User: The target is FAD assembly factor SdhE from Alphaproteobacteria: MIADRCYPTFYKMISIILHLNEFIMEEYRKRLLYKANYRGTKEADILFGGFAREYLHTLSKKELNSFEKILDESDDLLLKLILSGDTIPYHLDRQFLKKIIDFANGQ

The starting nanobody, numbered sequentially along its chain, is: QVQLVESGGGLVQAGGSLRLSCAASGFTGEILMNHWYRQAPGKEREWVAAITVSDGRTHYADSVKGRFTISRDNAKNTVYLQMNSLKPEDTAVYYCNVFYRYTDDRVGRYWGQGTQVTVSS

The two are predicted to dock like this:
């Protein structure tokens, strides 16, 4: 394969891969936004939905995974952790949970 | 303009009871949850109890379950903490706190000034 003759095709392939990756990430963000907005209690919907609407588009893939693990917990546990200041379970990302705590405090 | 005013603190003997009140005024958005916290001398502030405004669900710290009851009067925008079977270790400044949503959908928390509770043995 001669590199110069394949140069335009190579750029088209890179462009397609970048658009596919962005599509996959956008679908993941939409799924997490839905999970955050529809918790089942008004207080959790407002807290987690509000956080997601403000910050979700800026989160890295690692942070999105951390957020998903938090969203898998019950509303009672999460509200207790974030608003009451109880001890954070080890399976949850403490640094990321602090971002949600700061949001709840108006930071 | 926004105010949380605690009252009902005082000195009581062990085994006695007190009822704390927290009146909220000046809020233009929506109070979502009410909380009670306490801070004993030389210790970090700890959470005591919570109530959701929408459906009245209550939550308690293990140290106060069965002895303390949180309740809310929606018409007066006032939250209460009924404290029974008081122990000397309940001695603390008790703070009222709200989790609040502004009219522009931001959230935040507000604290009252605190009311002293002293339980003598």
């Amino acid at each position: 394969m001669i590199a110069d003759r394949c140069y335009p095709t190579f750029y088209k392939m890179i462009s397609i891969i970048l658009h596919l990756n962005e599509f996959i990430m956008e679908e993941y963000r939409k799924r997490l936004l839905y999970k955050a907005n529809y918790r089942g209690t008004k207080e959790a919907d407002i807290l987690f939905g509000g956080f997601a609407r403000e910050y979700l588009h800026t989160l890295s893939k690692k942070e999105l995974n951390s957020f998903e693990k938090i969203l898998d917990e019950s509303d009672d546990l999460l509200l207790k952790l974030i608003l009451s200041g109880d001890t954070i379970p080890y399976h949850l990302d403490r640094q990321f949970l602090k971002k949600i705590i700061d949001f709840a405090n108006g930071q | 303009q926004v105010q949380l005013v605690e009252s009902g603190g005082g000195l009581v003997q062990a085994g006695g009871s007190l009822r704390l009140s927290c009146a909220a005024s000046g809020f233009t958005g929506e109070i979502l949850m009410n909380h009670w916290y306490r801070q004993a001398p030389g210790k970090e502030r700890e959470w005591v109890a919570a109530i959701t405004v929408s459906d009245g669900r209550t939550h308690y710290a293990d140290s106060v379950k069965g002895r303390f009851t949180i309740s809310r009067d929606n018409a007066k925008n006032t939250v209460y903490l009924q404290m029974n079977s008081l122990k000397p270790e309940d001695t603390a400044v008790y703070y009222c706190n709200v989790f609040y949503r502004y009219t522009d959908d931001r959230v935040g928390r507000y604290w009252g000034q605190g009311t002293q509770v002293t339980v003598s043995s």

Expert: All structures and binding effects discussed here are computed predictions, not measurements.

User: Binder Asp105 and Arg106, in CDR3, have no stable target contacts. Does the D105N/R106W variant hold on as well as the start?

Expert: Yes, and it is predicted to hold even better. Asn105 hydrogen-bonds to and rests against target Arg53 and Glu54, while Trp106 hydrogen-bonds to Glu54 and lies against it, Tyr55 and Phe103. The pair probably helps by engaging an unused polar and aromatic patch. This becomes the template.

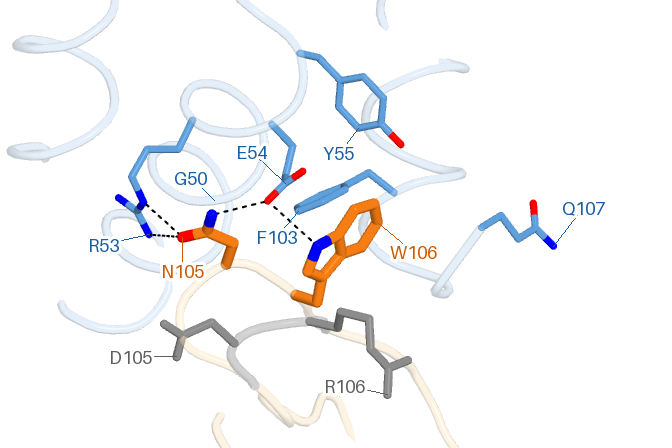
D105N/R106W near target Arg53, Glu54, Tyr55 and Phe103, with old side chains gray, new ones orange and target residues blue. Dashes in these pictures mark polar contacts in a single prediction; only those that persist from model to model count as bonds in the text.

User: Binder Glu30 in CDR1 forms a salt bridge with target Lys42. Binder Arg109 in CDR3 hydrogen-bonds to the backbone of target Leu83 and touches Leu83, Ala104 and Asn105. Does E30Q/R109D give the target a stronger partner?

Expert: No, a far weaker one in the prediction, with no reliable binding position. Neutralizing one charge and reversing the other could undo both polar links, so the template stays.

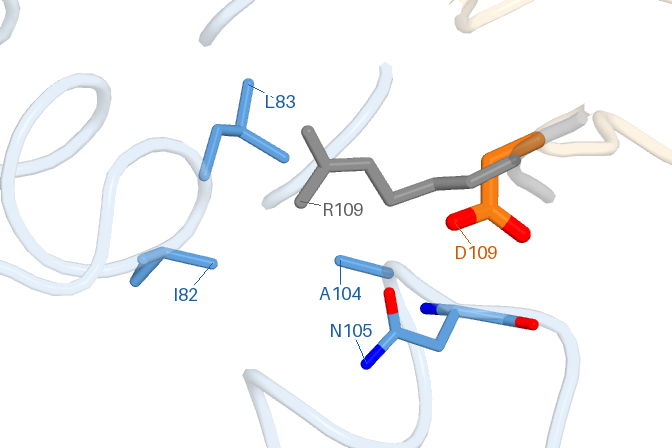
R109D, overlaid on the template's pose, near target Leu83, Ala104 and Asn105.

User: Binder Thr52 in CDR2 touches target Glu43, and binder Trp106 covers the aromatic patch. Would T52S/W106R be stronger or weaker?

Expert: Weaker, as modelled. Ser52 only grazes Glu43, and Arg106 finds no lasting contact. Losing the indole ring against target Tyr55 and Phe103 is a likely cost.

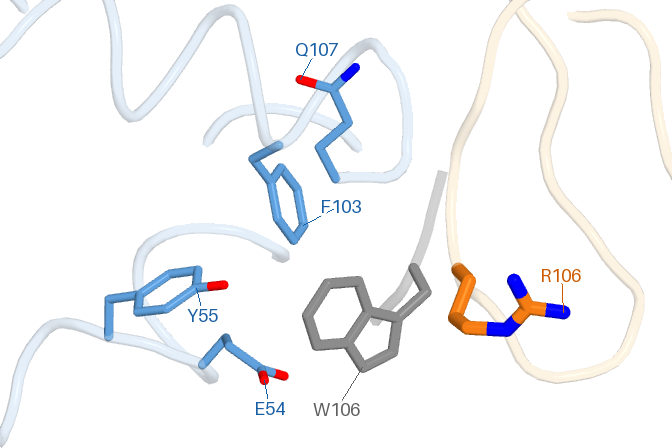
W106R near target Glu54, Tyr55 and Phe103.

User: Binder Thr52 touches target Glu43, while in CDR3 Arg101 meets target Ile46 and Asp104 makes a backbone hydrogen bond to target Arg53. Does T52S/R101Q/D104R hold on as well?

Expert: Yes, and better still by prediction. Ser52 now hydrogen-bonds to Glu43, Gln101 keeps the Ile46 contact, and Arg104 keeps the backbone bond while leaning on Arg53 despite their like charges. The new hydrogen bond may help, though no mutation is isolated. All three enter the template.

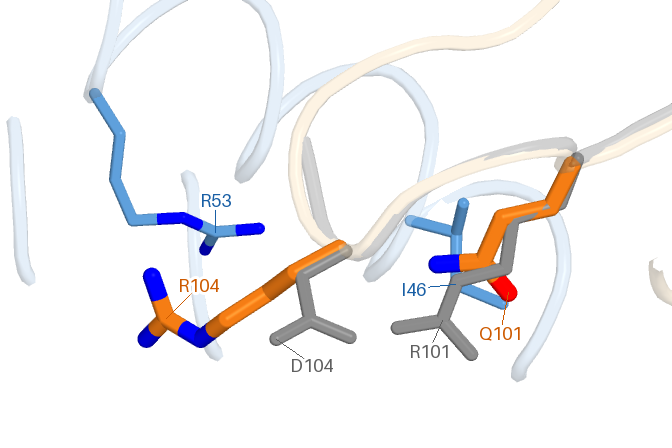
D104R and R101Q near target Ile46 and Arg53.

User: Binder Glu30 pairs with target Lys42, and Gly108 in CDR3 brushes target Ala104, Asn105 and Gly106. Does E30Y/G108V make a stronger partner?

Expert: No, a much weaker one is predicted, without a credible docked arrangement. Tyrosine cannot form the salt bridge, and valine may crowd a spot where glycine fits.

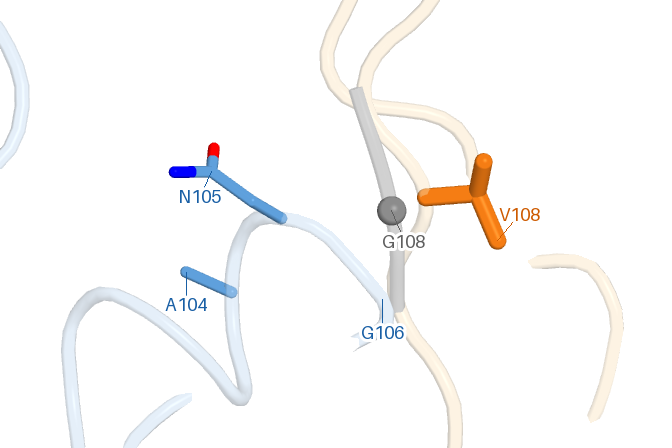
G108V near target Ala104, Asn105 and Gly106.

User: Binder Arg104 makes its backbone bond to target Arg53, and binder Arg109 bonds to target Leu83. Is R104P/R109Q stronger or weaker?

Expert: Much weaker computationally, with no dependable placement. Proline may distort the loop, and the shorter glutamine may fall short of the Leu83 backbone.

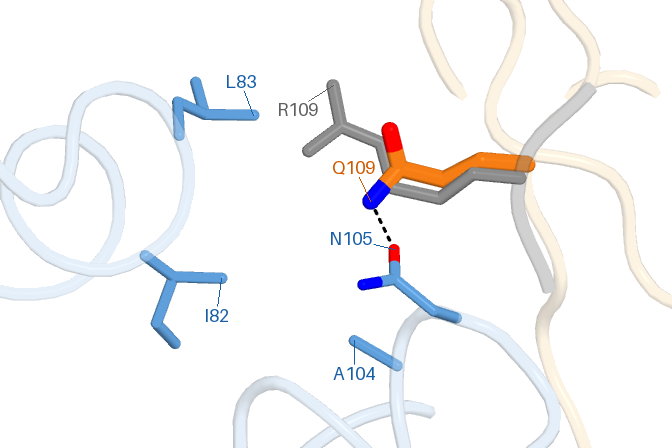
R109Q near target Ile82, Leu83, Ala104 and Asn105.

User: Binder His35 in CDR1 rests on target Leu83, and His59 in CDR2 skims target Asp76. Does H35N/H59K keep its hold?

Expert: No, it is expected to hold less well. Lys59 gains a salt bridge with Asp76, but Asn35 loses contact, and binder Trp47 and Ser54 lose hydrogen bonds to target Ser84 and Glu43. The added charge pair apparently cannot cover those losses.

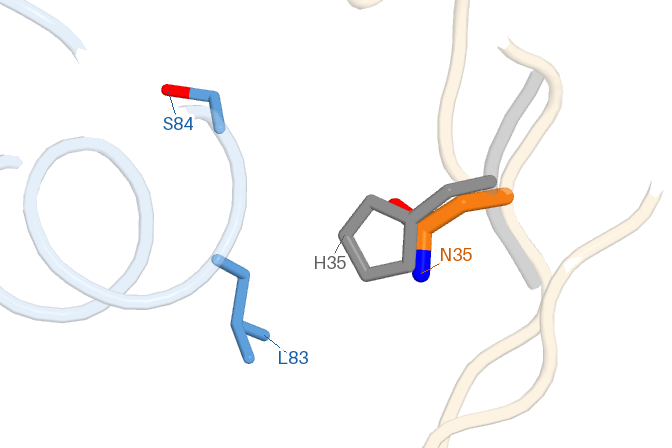
H35N near target Leu83 and Ser84.

User: Binder Ser54 in CDR2 touches target Lys42 and bonds to Glu43. In CDR3, Phe99 sits against target Leu47, Leu83 and Ala104, and Asn105 bonds to target Arg53 and Glu54. Does S54D/F99Y/N105S offer a stronger partner?

Expert: No, a far weaker one, which the prediction cannot place with confidence. Plausible costs are an acid beside Glu43, a hydroxyl in a hydrophobic site and a shorter reach at binder position 105.

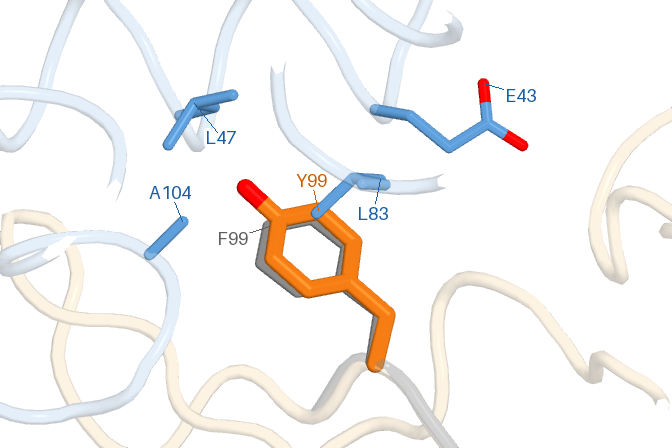
F99Y, overlaid on the template's pose, near target Leu47, Leu83 and Ala104.

User: Binder Val107 in CDR3 nestles against target Phe103 and Ala104, and binder Arg109 bonds to target Leu83. Would V107Y/R109H be stronger or weaker?

Expert: Far weaker by prediction, and no convincing complex emerges. Tyrosine may be too large for the valine's space, while histidine lacks arginine's reach.

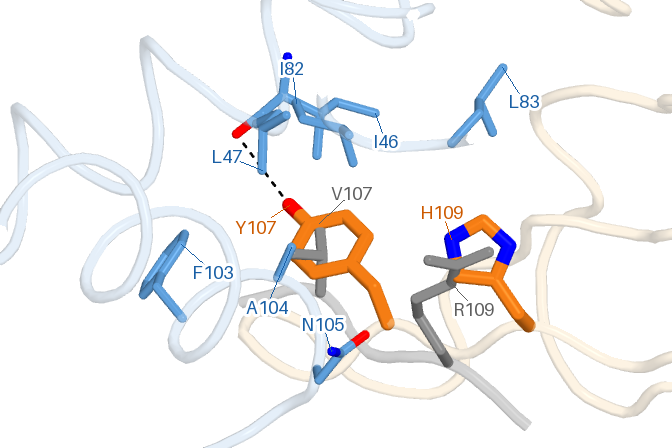
V107Y/R109H near target Leu83, Phe103, Ala104 and Asn105.

User: Binder Trp106 engages target Glu54, Tyr55 and Phe103, and binder Arg109 still meets target Leu83. Does W106H/R109Y hold on as well?

Expert: No, its modelled hold is much poorer and its position uncertain. Histidine offers less surface than tryptophan, and tyrosine probably cannot reproduce arginine's flexible approach to the backbone.

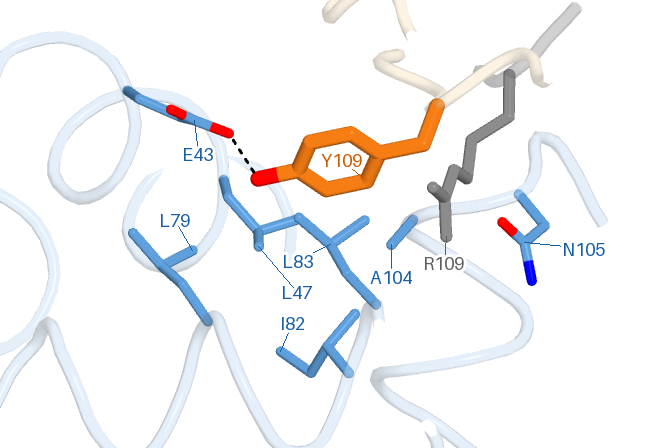
R109Y near target Leu83, Ala104 and Asn105.

User: Binder Ser54 contacts target Lys42 and Glu43, and binder Gln101 touches target Ile46. Does S54Q/Q101F give a stronger partner?

Expert: No, a much weaker one is computed. Gln54 bonds to the Lys42 backbone instead of Glu43, and Phe101 still meets Ile46. However, binder Asn105 loses its packing against target Arg53 and Glu54, and Trp106 its bond to Glu54, suggesting that the larger side chains unsettle CDR3.

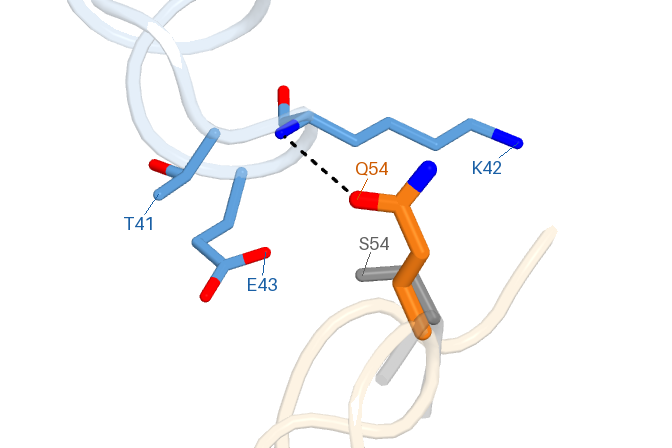
S54Q near target Thr41, Lys42 and Glu43.

User: Binder Asp55 in CDR2 lies near the similarly charged target Glu43, and Tyr102 in CDR3 has no stable contact. Is D55S/Y102R stronger or weaker?

Expert: Stronger, according to the prediction. Ser55 makes no lasting contact and Arg102 only brushes target Gly106. Binder Leu32 gains contact with Glu43, while Ser54 loses its bond to it. Relief of charge repulsion is a plausible explanation, though the mutations are not separated. Both join the template.

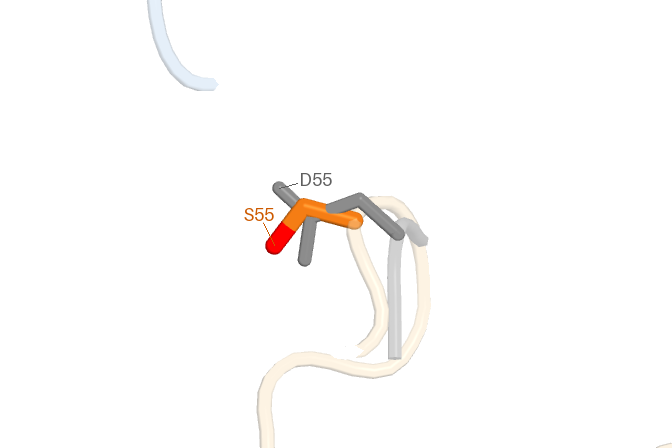
D55S, with no target residue close enough to be drawn.

User: Binder Leu32 in CDR1 touches target Glu43 and Ile46, Ser54 touches target Lys42, and Arg104 makes its backbone bond to target Arg53. Does L32I/S54T/R104K hold on as well?

Expert: No, it is predicted to hold less well. All those contacts persist, and Lys104 is no longer in close like-charge contact with Arg53. Binder Trp47 loses its hydrogen bond to target Ser84, but the contacts do not clearly explain the decline.

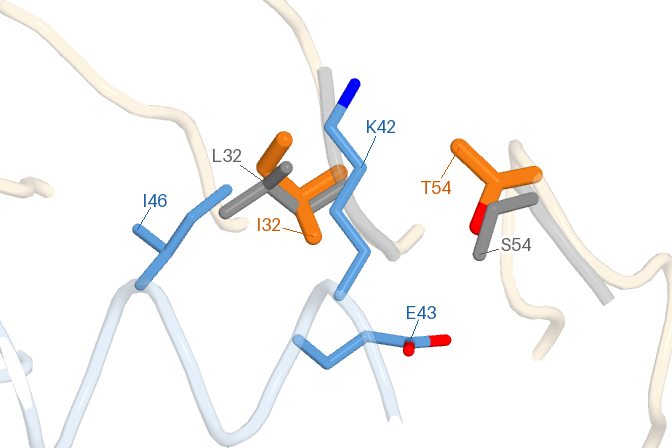
L32I/S54T near target Lys42, Glu43 and Ile46.

User: Binder Arg57 in CDR2 forms a salt bridge with target Asp76, and binder Arg104 sits by target Arg53. Does R57K/R104L make a stronger partner?

Expert: No, an equivalent one as modelled. Lys57 keeps the salt bridge and Leu104 the backbone bond, so neither interaction seems to need arginine itself. The template is unchanged.

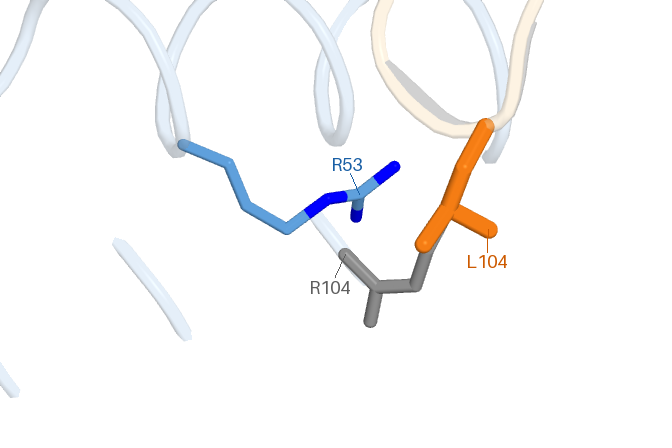
R104L near target Arg53.

User: Binder Asn105 bonds to target Arg53 and Glu54, Val107 meets target Phe103 and Ala104, and Gly108 skims target residues 104 to 106. Would N105Q/V107Y/G108P be stronger or weaker?

Expert: Far weaker in the prediction. The nanobody shifts, none of the new residues holds a contact, and binder Phe99 leaves target Ala104. Added bulk and a rigid proline probably spoil the fit of CDR3.

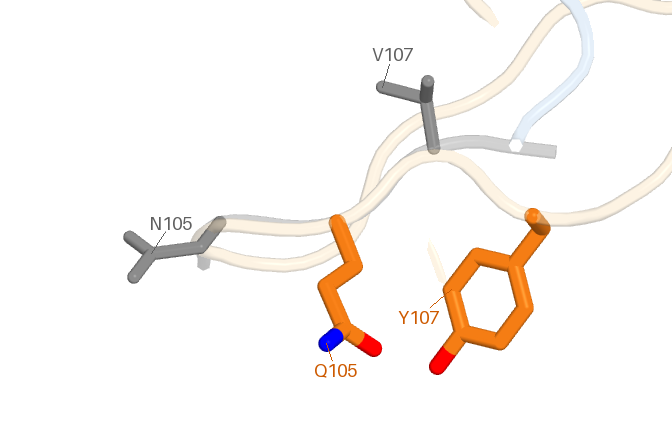
N105Q and V107Y, with the template overlaid on the new pose and no target residue close enough to be drawn.

User: Binder Met33 in CDR1 lies against target Glu43, and binder Arg104 makes its backbone bond to target Arg53. Does M33Y/R104W keep its hold?

Expert: No, the computed hold is far poorer, with no trustworthy pose. Either large ring might be hard to accommodate, particularly tyrosine in place of flexible methionine.

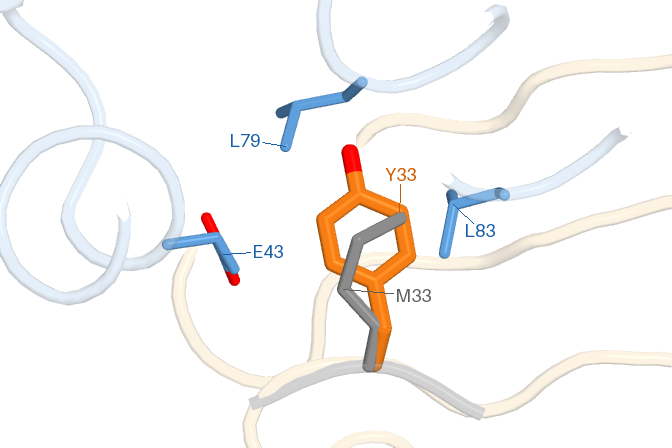
M33Y near target Glu43, Leu79 and Leu83.

User: Binder Ser52 bonds to target Glu43, His59 grazes target Asp76, and Phe99 fills the site by target Leu47 and Leu83. Does S52G/H59S/F99Y provide a stronger partner?

Expert: No, a much weaker one is expected, and its placement is unresolved. Glycine removes the hydrogen-bonding hydroxyl, while tyrosine again brings a polar group into hydrophobic surroundings. Either could be responsible.

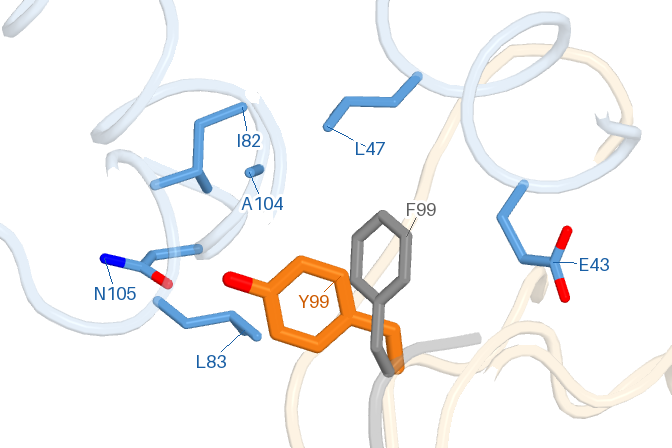
F99Y near target Leu47, Leu83 and Ala104.

User: Binder Ser54 touches target Lys42, and binder Gly108 lies close to target Ala104, Asn105 and Gly106. Is S54E/G108V stronger or weaker?

Expert: Much weaker by prediction, with no well-defined complex. Glutamate may be repelled by target Glu43 despite the neighboring lysine, and valine may again lack room.

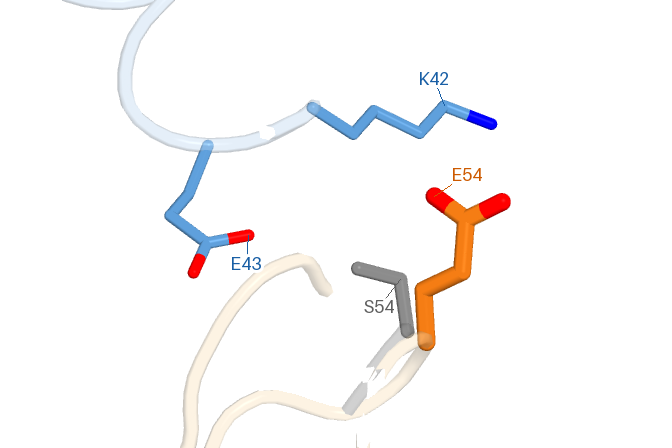
S54E near target Lys42 and Glu43.

User: Which design comes out best overall?

Expert: The template carrying T52S/D55S/R101Q/Y102R/D104R/D105N/R106W has a confidently modelled interface and is predicted to bind far better than the start: QVQLVESGGGLVQAGGSLRLSCAASGFTGEILMNHWYRQAPGKEREWVAAISVSSGRTHYADSVKGRFTISRDNAKNTVYLQMNSLKPEDTAVYYCNVFYQRTRNWVGRYWGQGTQVTVSS

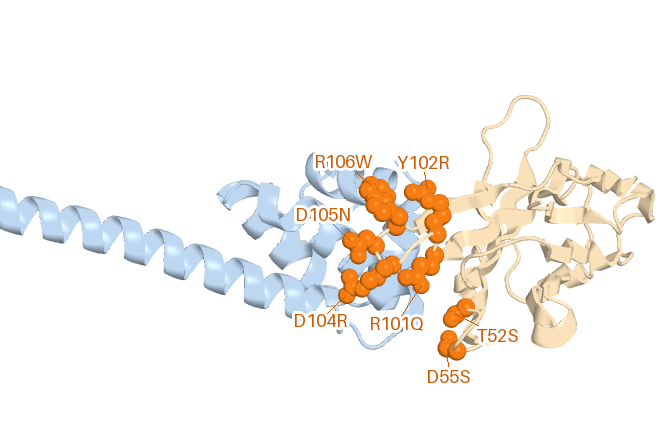
The final complex, with the target pale blue, the binder pale orange and side chains that differ from the start as orange spheres.

User: What does this target want from a binder?

Expert: The predictions favor a hydrophobic center with well-placed polar contacts around it, though the mutations come in groups and individual roles are inferred. Binder Phe99 covers target Leu47, Leu83 and Ala104, while His35 and framework Tyr37 and Trp47 engage Leu83 and Ser84. CDR3 does best with Asn105 bonding to target Arg53 and Glu54, a large aromatic Trp106 against target Tyr55 and Phe103, compact Val107 and Gly108, and Arg109 reaching the target Leu83 backbone. Every variant replacing Arg109 is predicted to be far weaker.

At the rim, the predictions favor an acid at binder position 30 for target Lys42, arginine or lysine at 57 for target Asp76, and small, neutral serines at 52, 54 and 55 near target Glu43. Binder position 104 bonds through its backbone and appears to accept arginine or leucine. The predictions argue against acids near target Glu43, tyrosine at binder positions 33, 99 or 107, and proline or tryptophan at 104, as well as any added bulk at 108.